User: The target is a secreted protein from Streptomycetaceae.

Target sequence: MATAAAAWATVLVRRHLIHAMVPLPTGQWLVQHKPNGPVQLLEGPAAILNLTASIQRQLRTARPDSR

Starting nanobody, numbered sequentially along the chain: QLQLVESGGGLVQAGGSMRLSCAASGSISGYAMGWHRQAPGKQRELVAAIIDGSTVYDDSVKGRFTISRDNTKNTVYLQMNSLKVEDTAVYYCARYLSDPDVPPGYWGQGTQVTVSS

Backbone model:
Amino acid sequence: MATAAAAWATVLVRRHLIHAMVPLPTGQWLVQHKPNGPVQLLEGPAAILNLTASIQRQLRTARPDSR
Amino acid sequence: QLQLVESGGGLVQAGGSMRLSCAASGSISGYAMGWHRQAPGKQRELVAAIIDGSTVYDDSVKGRFTISRDNTKNTVYLQMNSLKVEDTAVYYCARYLSDPDVPPGYWGQGTQVTVSS
């Protein structure tokens, strides 16, 4: 879980979907969605995976042809 | 390598105030910085963190503690007000790394804060 969260955090920042993601030694994450914007504290790797899934879902809703 | 030196700790009565400083031997500009604390028998815990001018706090210190930085002095501060016995801990300054596969970034040696009732 922690390794997957770190890999996805790197992808989100590299693809410019999130401005900054900073892992803390406590297992928490600092997330800044936009430059100079508010910083969100996420409590662990599960929160990073949930954030990633949410973003992926948003990117796919432009073509909702599953019906 | 970067060195961080905390200062300002000591003994204080509950309800009192104290300001911690963290002097860095190099630039902190552009880095996320933070304060952590470790009470006896407990794991090191986040107190506060700052990216540029944006801050976050652990719920236990919100409204009582303020993190700030002065990039021209390479210094980070923690203003602690309305101190409680539960705030007793060694306080550590940190400069974080962005690489999740590397040990937590740079830490100071810590400064003891003891809050007496």

Reply: Every structure and binding effect described here is computed rather than measured.

User: What does A49Y/S54T/L97F do to the nanobody?

Reply: Predicted binding is much weaker. In the starting binder, A49 of CDR2 rests on target L30, S54 hydrogen-bonds to the backbone of target G37, and L97 of CDR3 only grazes the surface. Tyrosine may crowd position 49, but the mutant has no reliable pose to confirm that.

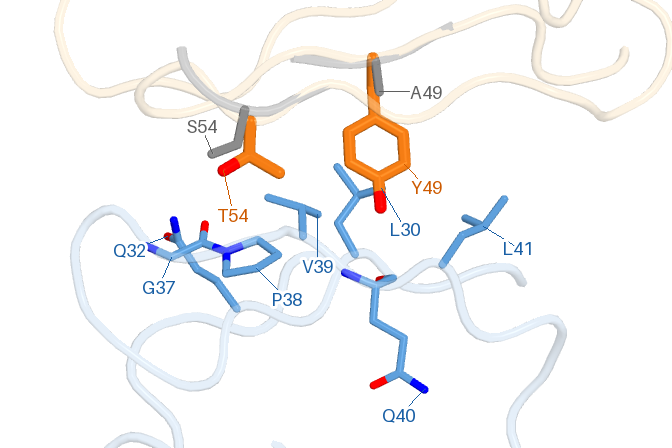
S54T and A49Y overlaid on the starting pose near target L30 and G37, with old side chains gray, new ones orange and target residues blue. Only one of the repeated predictions is pictured each time, with dashes for its possible hydrogen bonds; the discussion ignores those that don't recur across predictions.

User: And S54I/Y96M/L97I?

Reply: This is predicted to be very damaging. Binder Y96, in CDR3, normally spans target V22, L24, P25 and L30. The new contacts are uncertain, but flexible methionine may cover that hydrophobic patch less well than a ring.

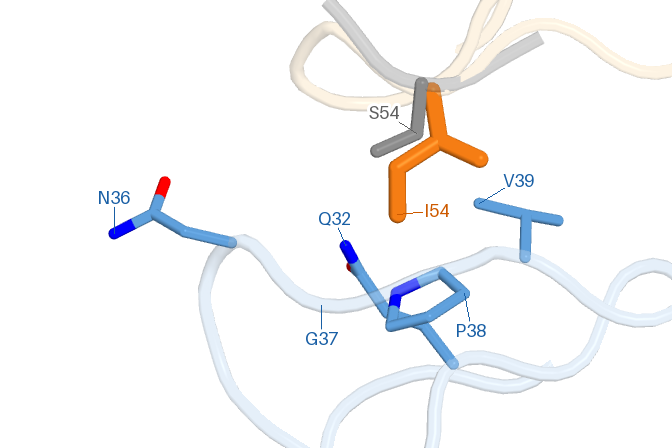
S54I overlaid on the starting pose near target Q32 and G37.

User: How does I51L/Y96V/S98I fare?

Reply: Far worse in predicted binding, with no dependable placement. Leucine could alter the fit of binder I51 against target L30 and V39, while valine lacks the reach of Y96. Binder S98 has no consistent contact to lose.

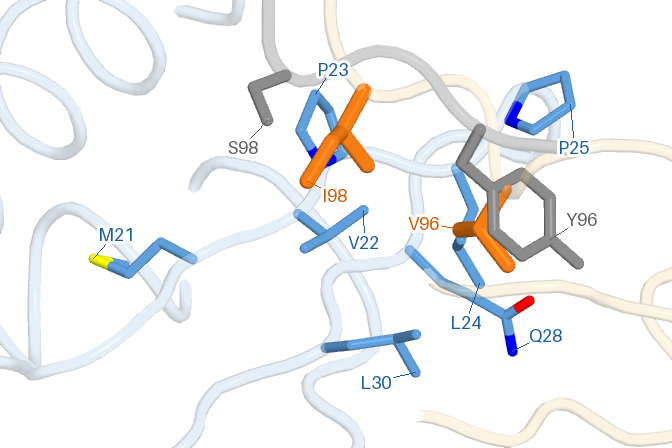
S98I and Y96V on the starting pose, beside target V22 through P25.

User: What about A32D/A49N/S54F?

Reply: Modelled binding falls sharply. Binder A32, in CDR1, and A49 meet target V22 and L30 respectively. Burying charged or polar groups against those nonpolar side chains is probably costly, though the mutant's geometry is unresolved.

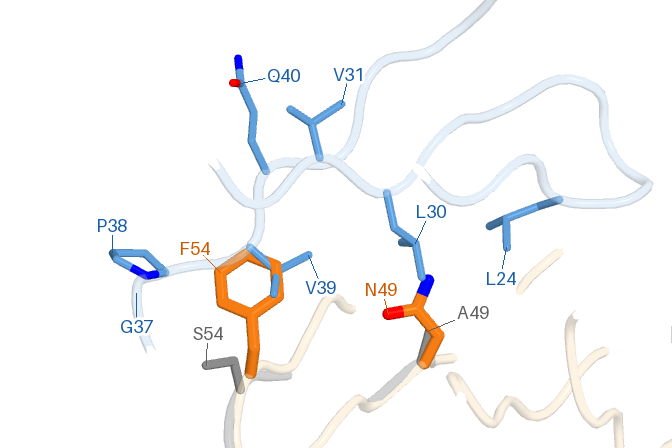
S54F and A49N on the starting pose, near target L30 and G37.

User: What happens with I51F/S54I/P104W?

Reply: The prediction is much weaker binding, without a trustworthy pose. All three side chains grow, so crowding is plausible, either around CDR2 or where binder P104 lies against target P25.

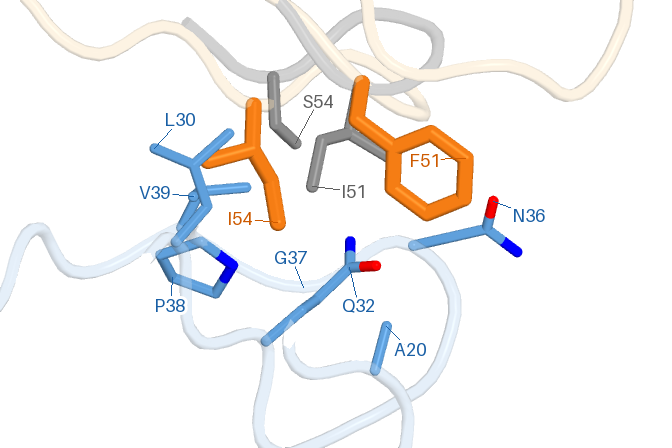
I51F and S54I superimposed on the starting pose near target L30, G37 and V39.

User: And I51F/Y96M/P104H?

Reply: It is predicted to be severely damaging. Binder Y96 and P104 both touch target P25, so replacing them may loosen that patch while I51F adds bulk by target L30. No clear arrangement emerges.

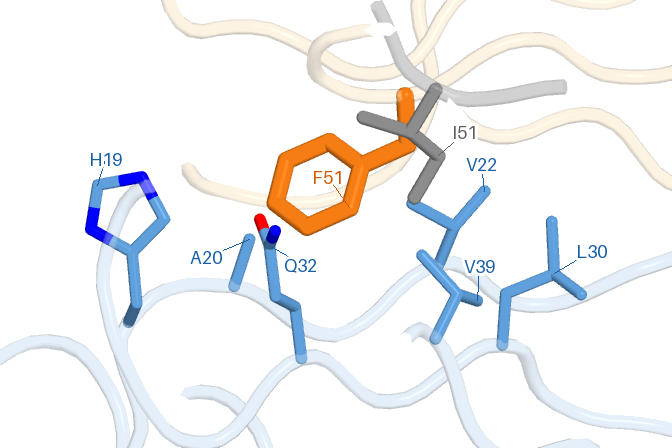
I51F with target L30, Q32 and V39.

User: What does A49W/S54Y give?

Reply: Much weaker predicted binding. Two small CDR2 residues, facing target L30 and G37, become large aromatics. The complex cannot be modelled confidently, perhaps because this stretch lies too close to the target to admit them.

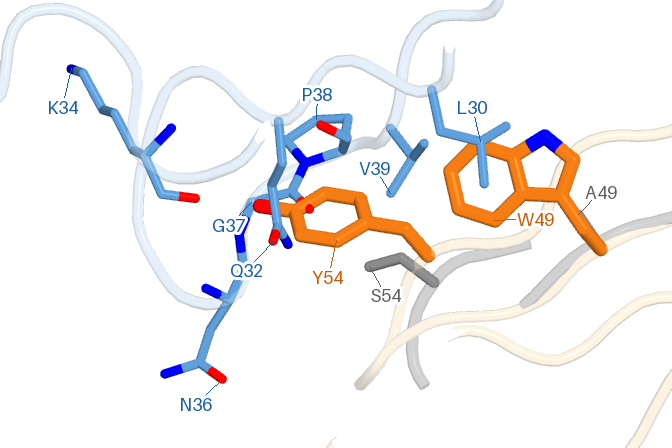
S54Y and A49W laid onto the starting pose by target L30, Q32 and G37.

User: How about Y96V/P100I?

Reply: Expected binding drops steeply, and the pose is uncertain. Besides losing the broad Y96 ring, the binder gives up P100, which sits against target W29 and may stiffen CDR3.

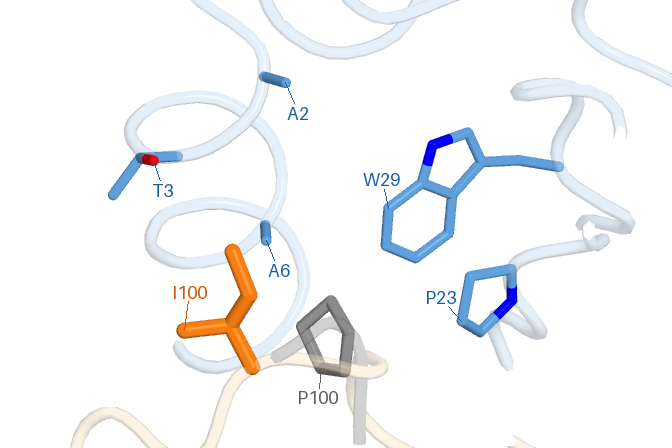
P100I near target A6, P23 and W29.

User: And A32L/S98G/P100E?

Reply: These mutations are predicted to be highly damaging. Leucine may crowd target V22, and glutamate replaces the nonpolar partner of target W29. Gaining glycine while losing proline could also slacken CDR3, but there is no firm pose to check.

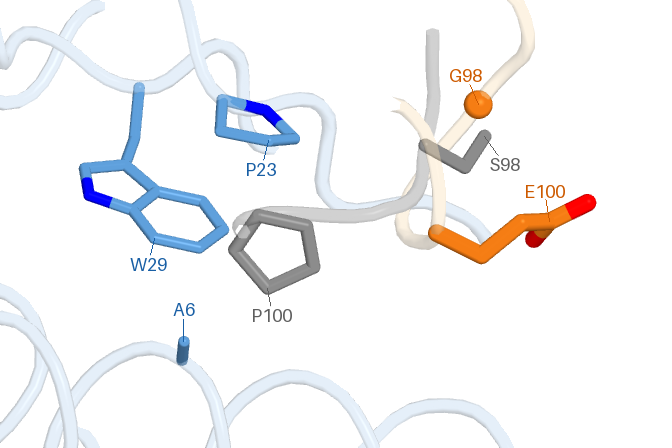
P100E and S98G on the starting pose, with target A6, P23 and W29.

User: What comes of A32M/A49L/S54L?

Reply: Predicted binding is far weaker, with no settled placement. Three small residues facing target V22, L30 and G37 become larger hydrophobic ones, suggesting that nonpolar character cannot make up for poor fit.

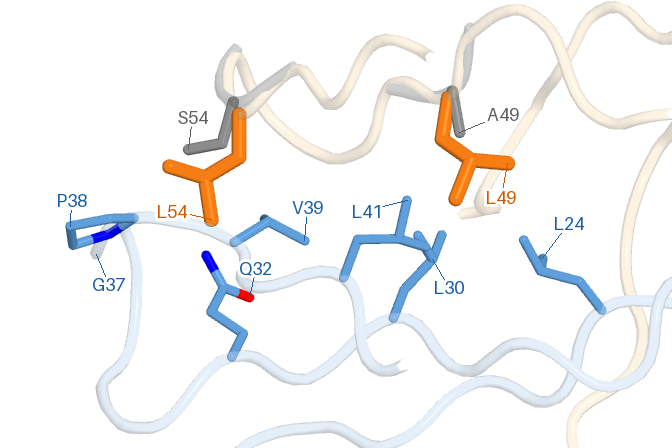
S54L and A49L overlaid on the starting pose near target L30, G37 and L41.

User: What about A32V/I51F/S98N?

Reply: Computed binding weakens greatly. Valine and phenylalanine enlarge the binder where it meets target V22, L30 and V39. That surface may be snug already, although the new contacts cannot be assigned.

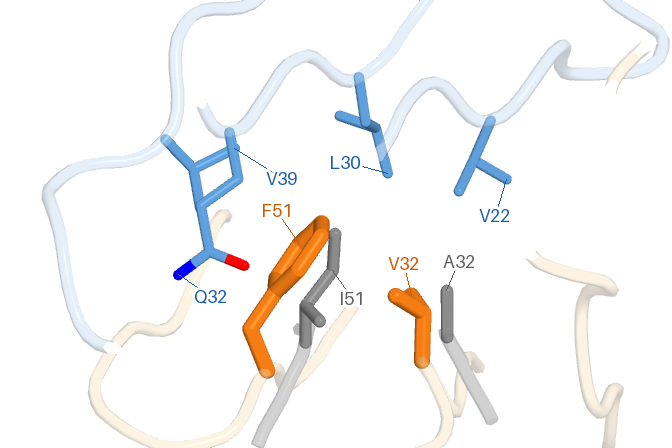
I51F and A32V beside target V22, L30 and V39.

User: And S54G/Y96D/G105A?

Reply: It is predicted to be damaging, so the starting nanobody remains the current lead. Aspartate would put a charge on the hydrophobic patch that binder Y96 covers, while binder G105 has no regular target partner. Without a reliable pose, the smaller loss relative to other Y96 mutants is unexplained.

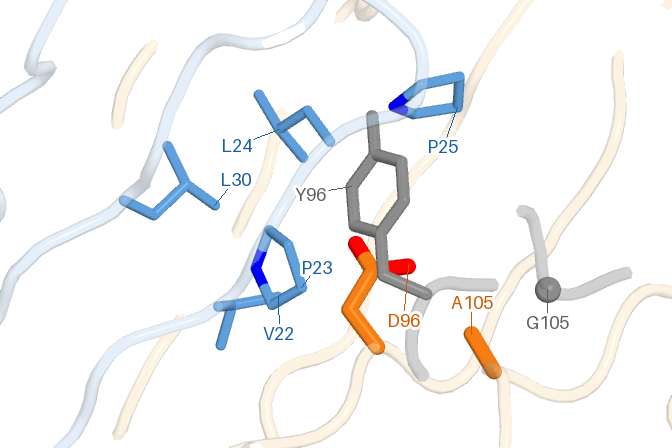
Y96D and G105A near target V22, L24 and P25.

User: What does D101F/P104S do?

Reply: Predicted binding is much stronger, and this mutant becomes the current lead. Binder D101 has no lasting contact, whereas F101 lies against A6 and A7 on a target helix. Their small side chains plausibly leave a flat, nonpolar seat for the ring. Binder S104 only brushes target P25, which proline contacts more fully. The new helix contact is the likelier explanation, but the two mutations are not separated.

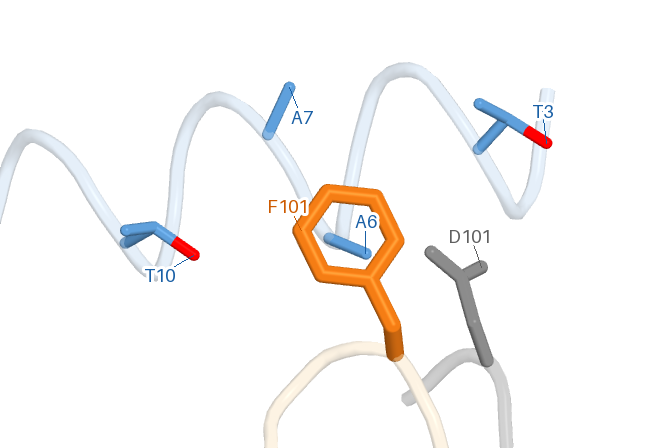
D101F with target T3, A6, A7 and T10.

User: How does L97F/D99K compare with that lead?

Reply: It is predicted to be advantageous, and both mutations carry forward. Their own contacts do not explain why: F97 loses a faint touch on target V22, and K99 skims target P23 just as aspartate does. CDR3 may shift, since binder S98, P100 and P103 gain contacts with target V22, T10 and L24 respectively, while binder A32 leaves V22.

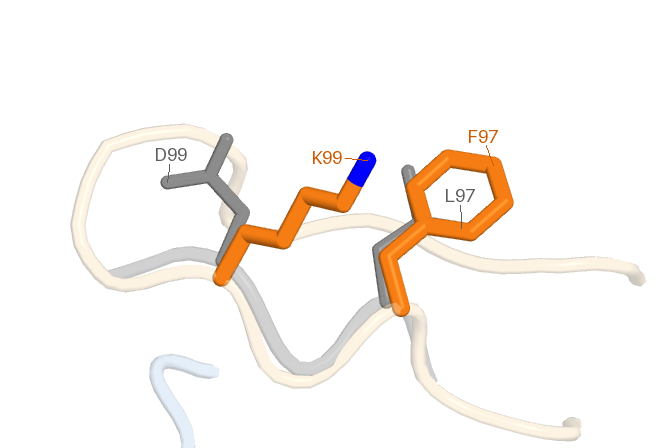
D99K and L97F, with no target residue close enough to draw.

User: And V56M/P100Y?

Reply: Modelled binding is much weaker. In the current lead, P100 nestles among target A6, A9, T10 and W29. Tyrosine keeps none of those contacts, probably being too large, and binder F101 and P103 also lose contacts. Gains elsewhere, including binder M56 reaching target L41 as well as V39, do not compensate.

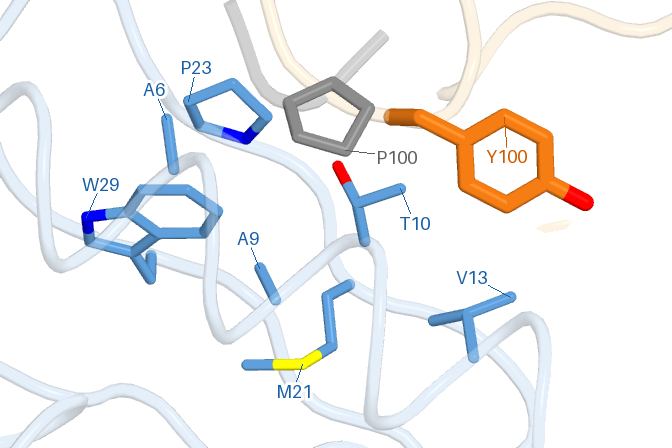
P100Y near target A6, A9, T10 and W29.

User: What about T55P/K99D/G105A?

Reply: Predicted binding is stronger, making this the current lead, with D99 restored. Binder positions 55 and 99 still only graze target V39 and P23, and A105 now brushes target P25. Elsewhere, binder S54 gains a hydrogen bond to target Q32, and binder A32 and Y96 regain target V22 and P25. Binder Y96, S98 and P100 let go of target L30, V22 and A9 respectively. The benefit may be indirect, perhaps through proline and alanine restraining their loops.

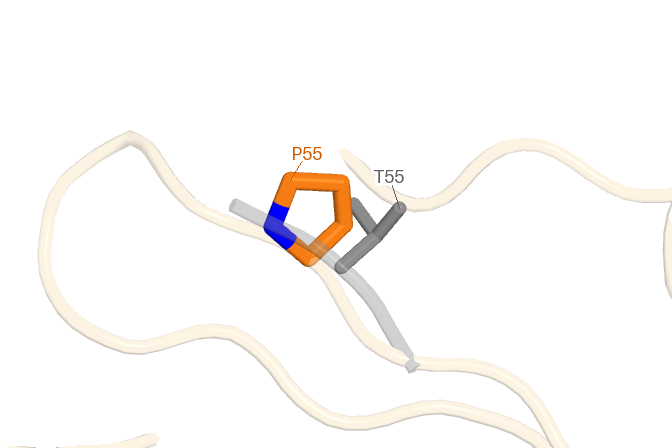
T55P, with no target residue near enough to show.

User: How does S54G/F101D fare?

Reply: It is predicted to be damaging. Glycine loses the hydrogen bonds to target Q32 and G37, and aspartate scarcely reaches target A6, where phenylalanine covers both A6 and A7. Either loss could outweigh the contacts that binder V56 and P100 gain.

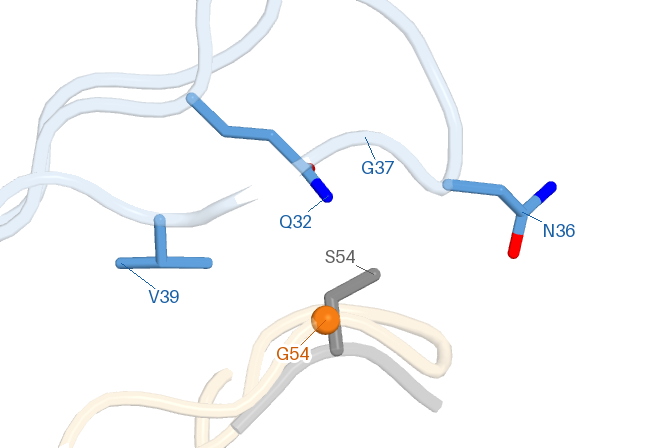
S54G beside target Q32, G37 and V39.

User: And V56M/Y57R/V102T?

Reply: This is predicted to be tolerated, with binding about unchanged, so the current lead stays. Binder M56 trades target V39 for L30 and L41. Binder R57 forms a backbone-to-backbone hydrogen bond with target V39, where tyrosine has no stable contact, and position 102 stays peripheral. Tolerance of M56 here suggests that P100Y drives the loss in V56M/P100Y.

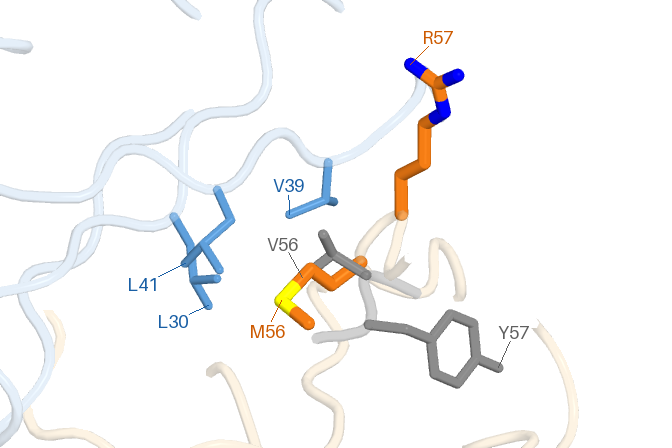
V56M and Y57R with target L30, V39 and L41.

User: What does I51T/P100V do?

Reply: Predicted binding is weaker. Binder T51 hydrogen-bonds to target Q32 and keeps V39, but loses isoleucine's contact with L30. Binder V100 adds target A9 and P23 to A6 and W29, yet lacks proline's rigidity. Lost hydrophobic burial or a looser loop may cost more than the new contacts return.

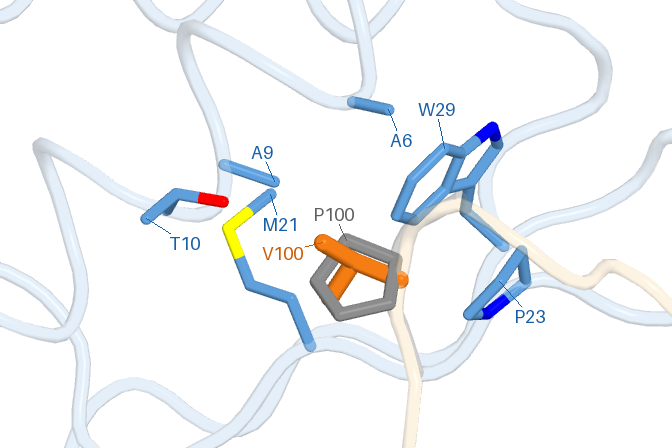
P100V among target A6, A9, P23 and W29.

User: Which design is best overall?

Reply: The current lead, carrying T55P/L97F/D101F/P104S/G105A. Its predicted binding is much stronger than the starting nanobody's, and its interface is modelled with confidence.

Its sequence: QLQLVESGGGLVQAGGSMRLSCAASGSISGYAMGWHRQAPGKQRELVAAIIDGSPVYDDSVKGRFTISRDNTKNTVYLQMNSLKVEDTAVYYCARYFSDPFVPSAYWGQGTQVTVSS

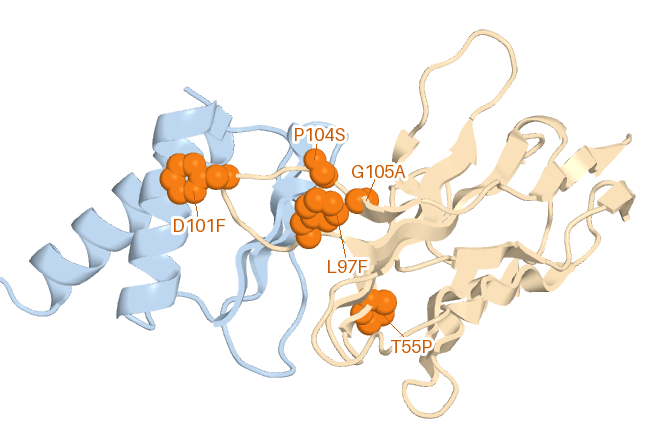
The whole final complex, with the target pale blue, the binder pale orange and side chains that differ from the start as orange spheres.

User: What does this target want from a binder?

Reply: The predictions favor a close, mostly hydrophobic fit over the target's strands. That means small binder residues at 32 and 49 against target V22 and L30, isoleucine at 51 against target L30 and V39, and tyrosine at 96 across target V22, L24 and P25. Binder S54 supplies hydrogen bonds to target Q32 and G37, and position 56 accepts valine or apparently methionine. Framework L46 and W107 and CDR3 P103 add nonpolar contacts, though none is varied.

At the target helix, the predictions favor a compact proline at binder 100, between target A6 and W29, and phenylalanine at 101 over target A6 and A7. They disfavor mutants that enlarge 32, 49 or 54, replace I51, Y96 or P100, or put charge on the hydrophobic patches. Because every mutant combines mutations, each single-position preference remains an inference.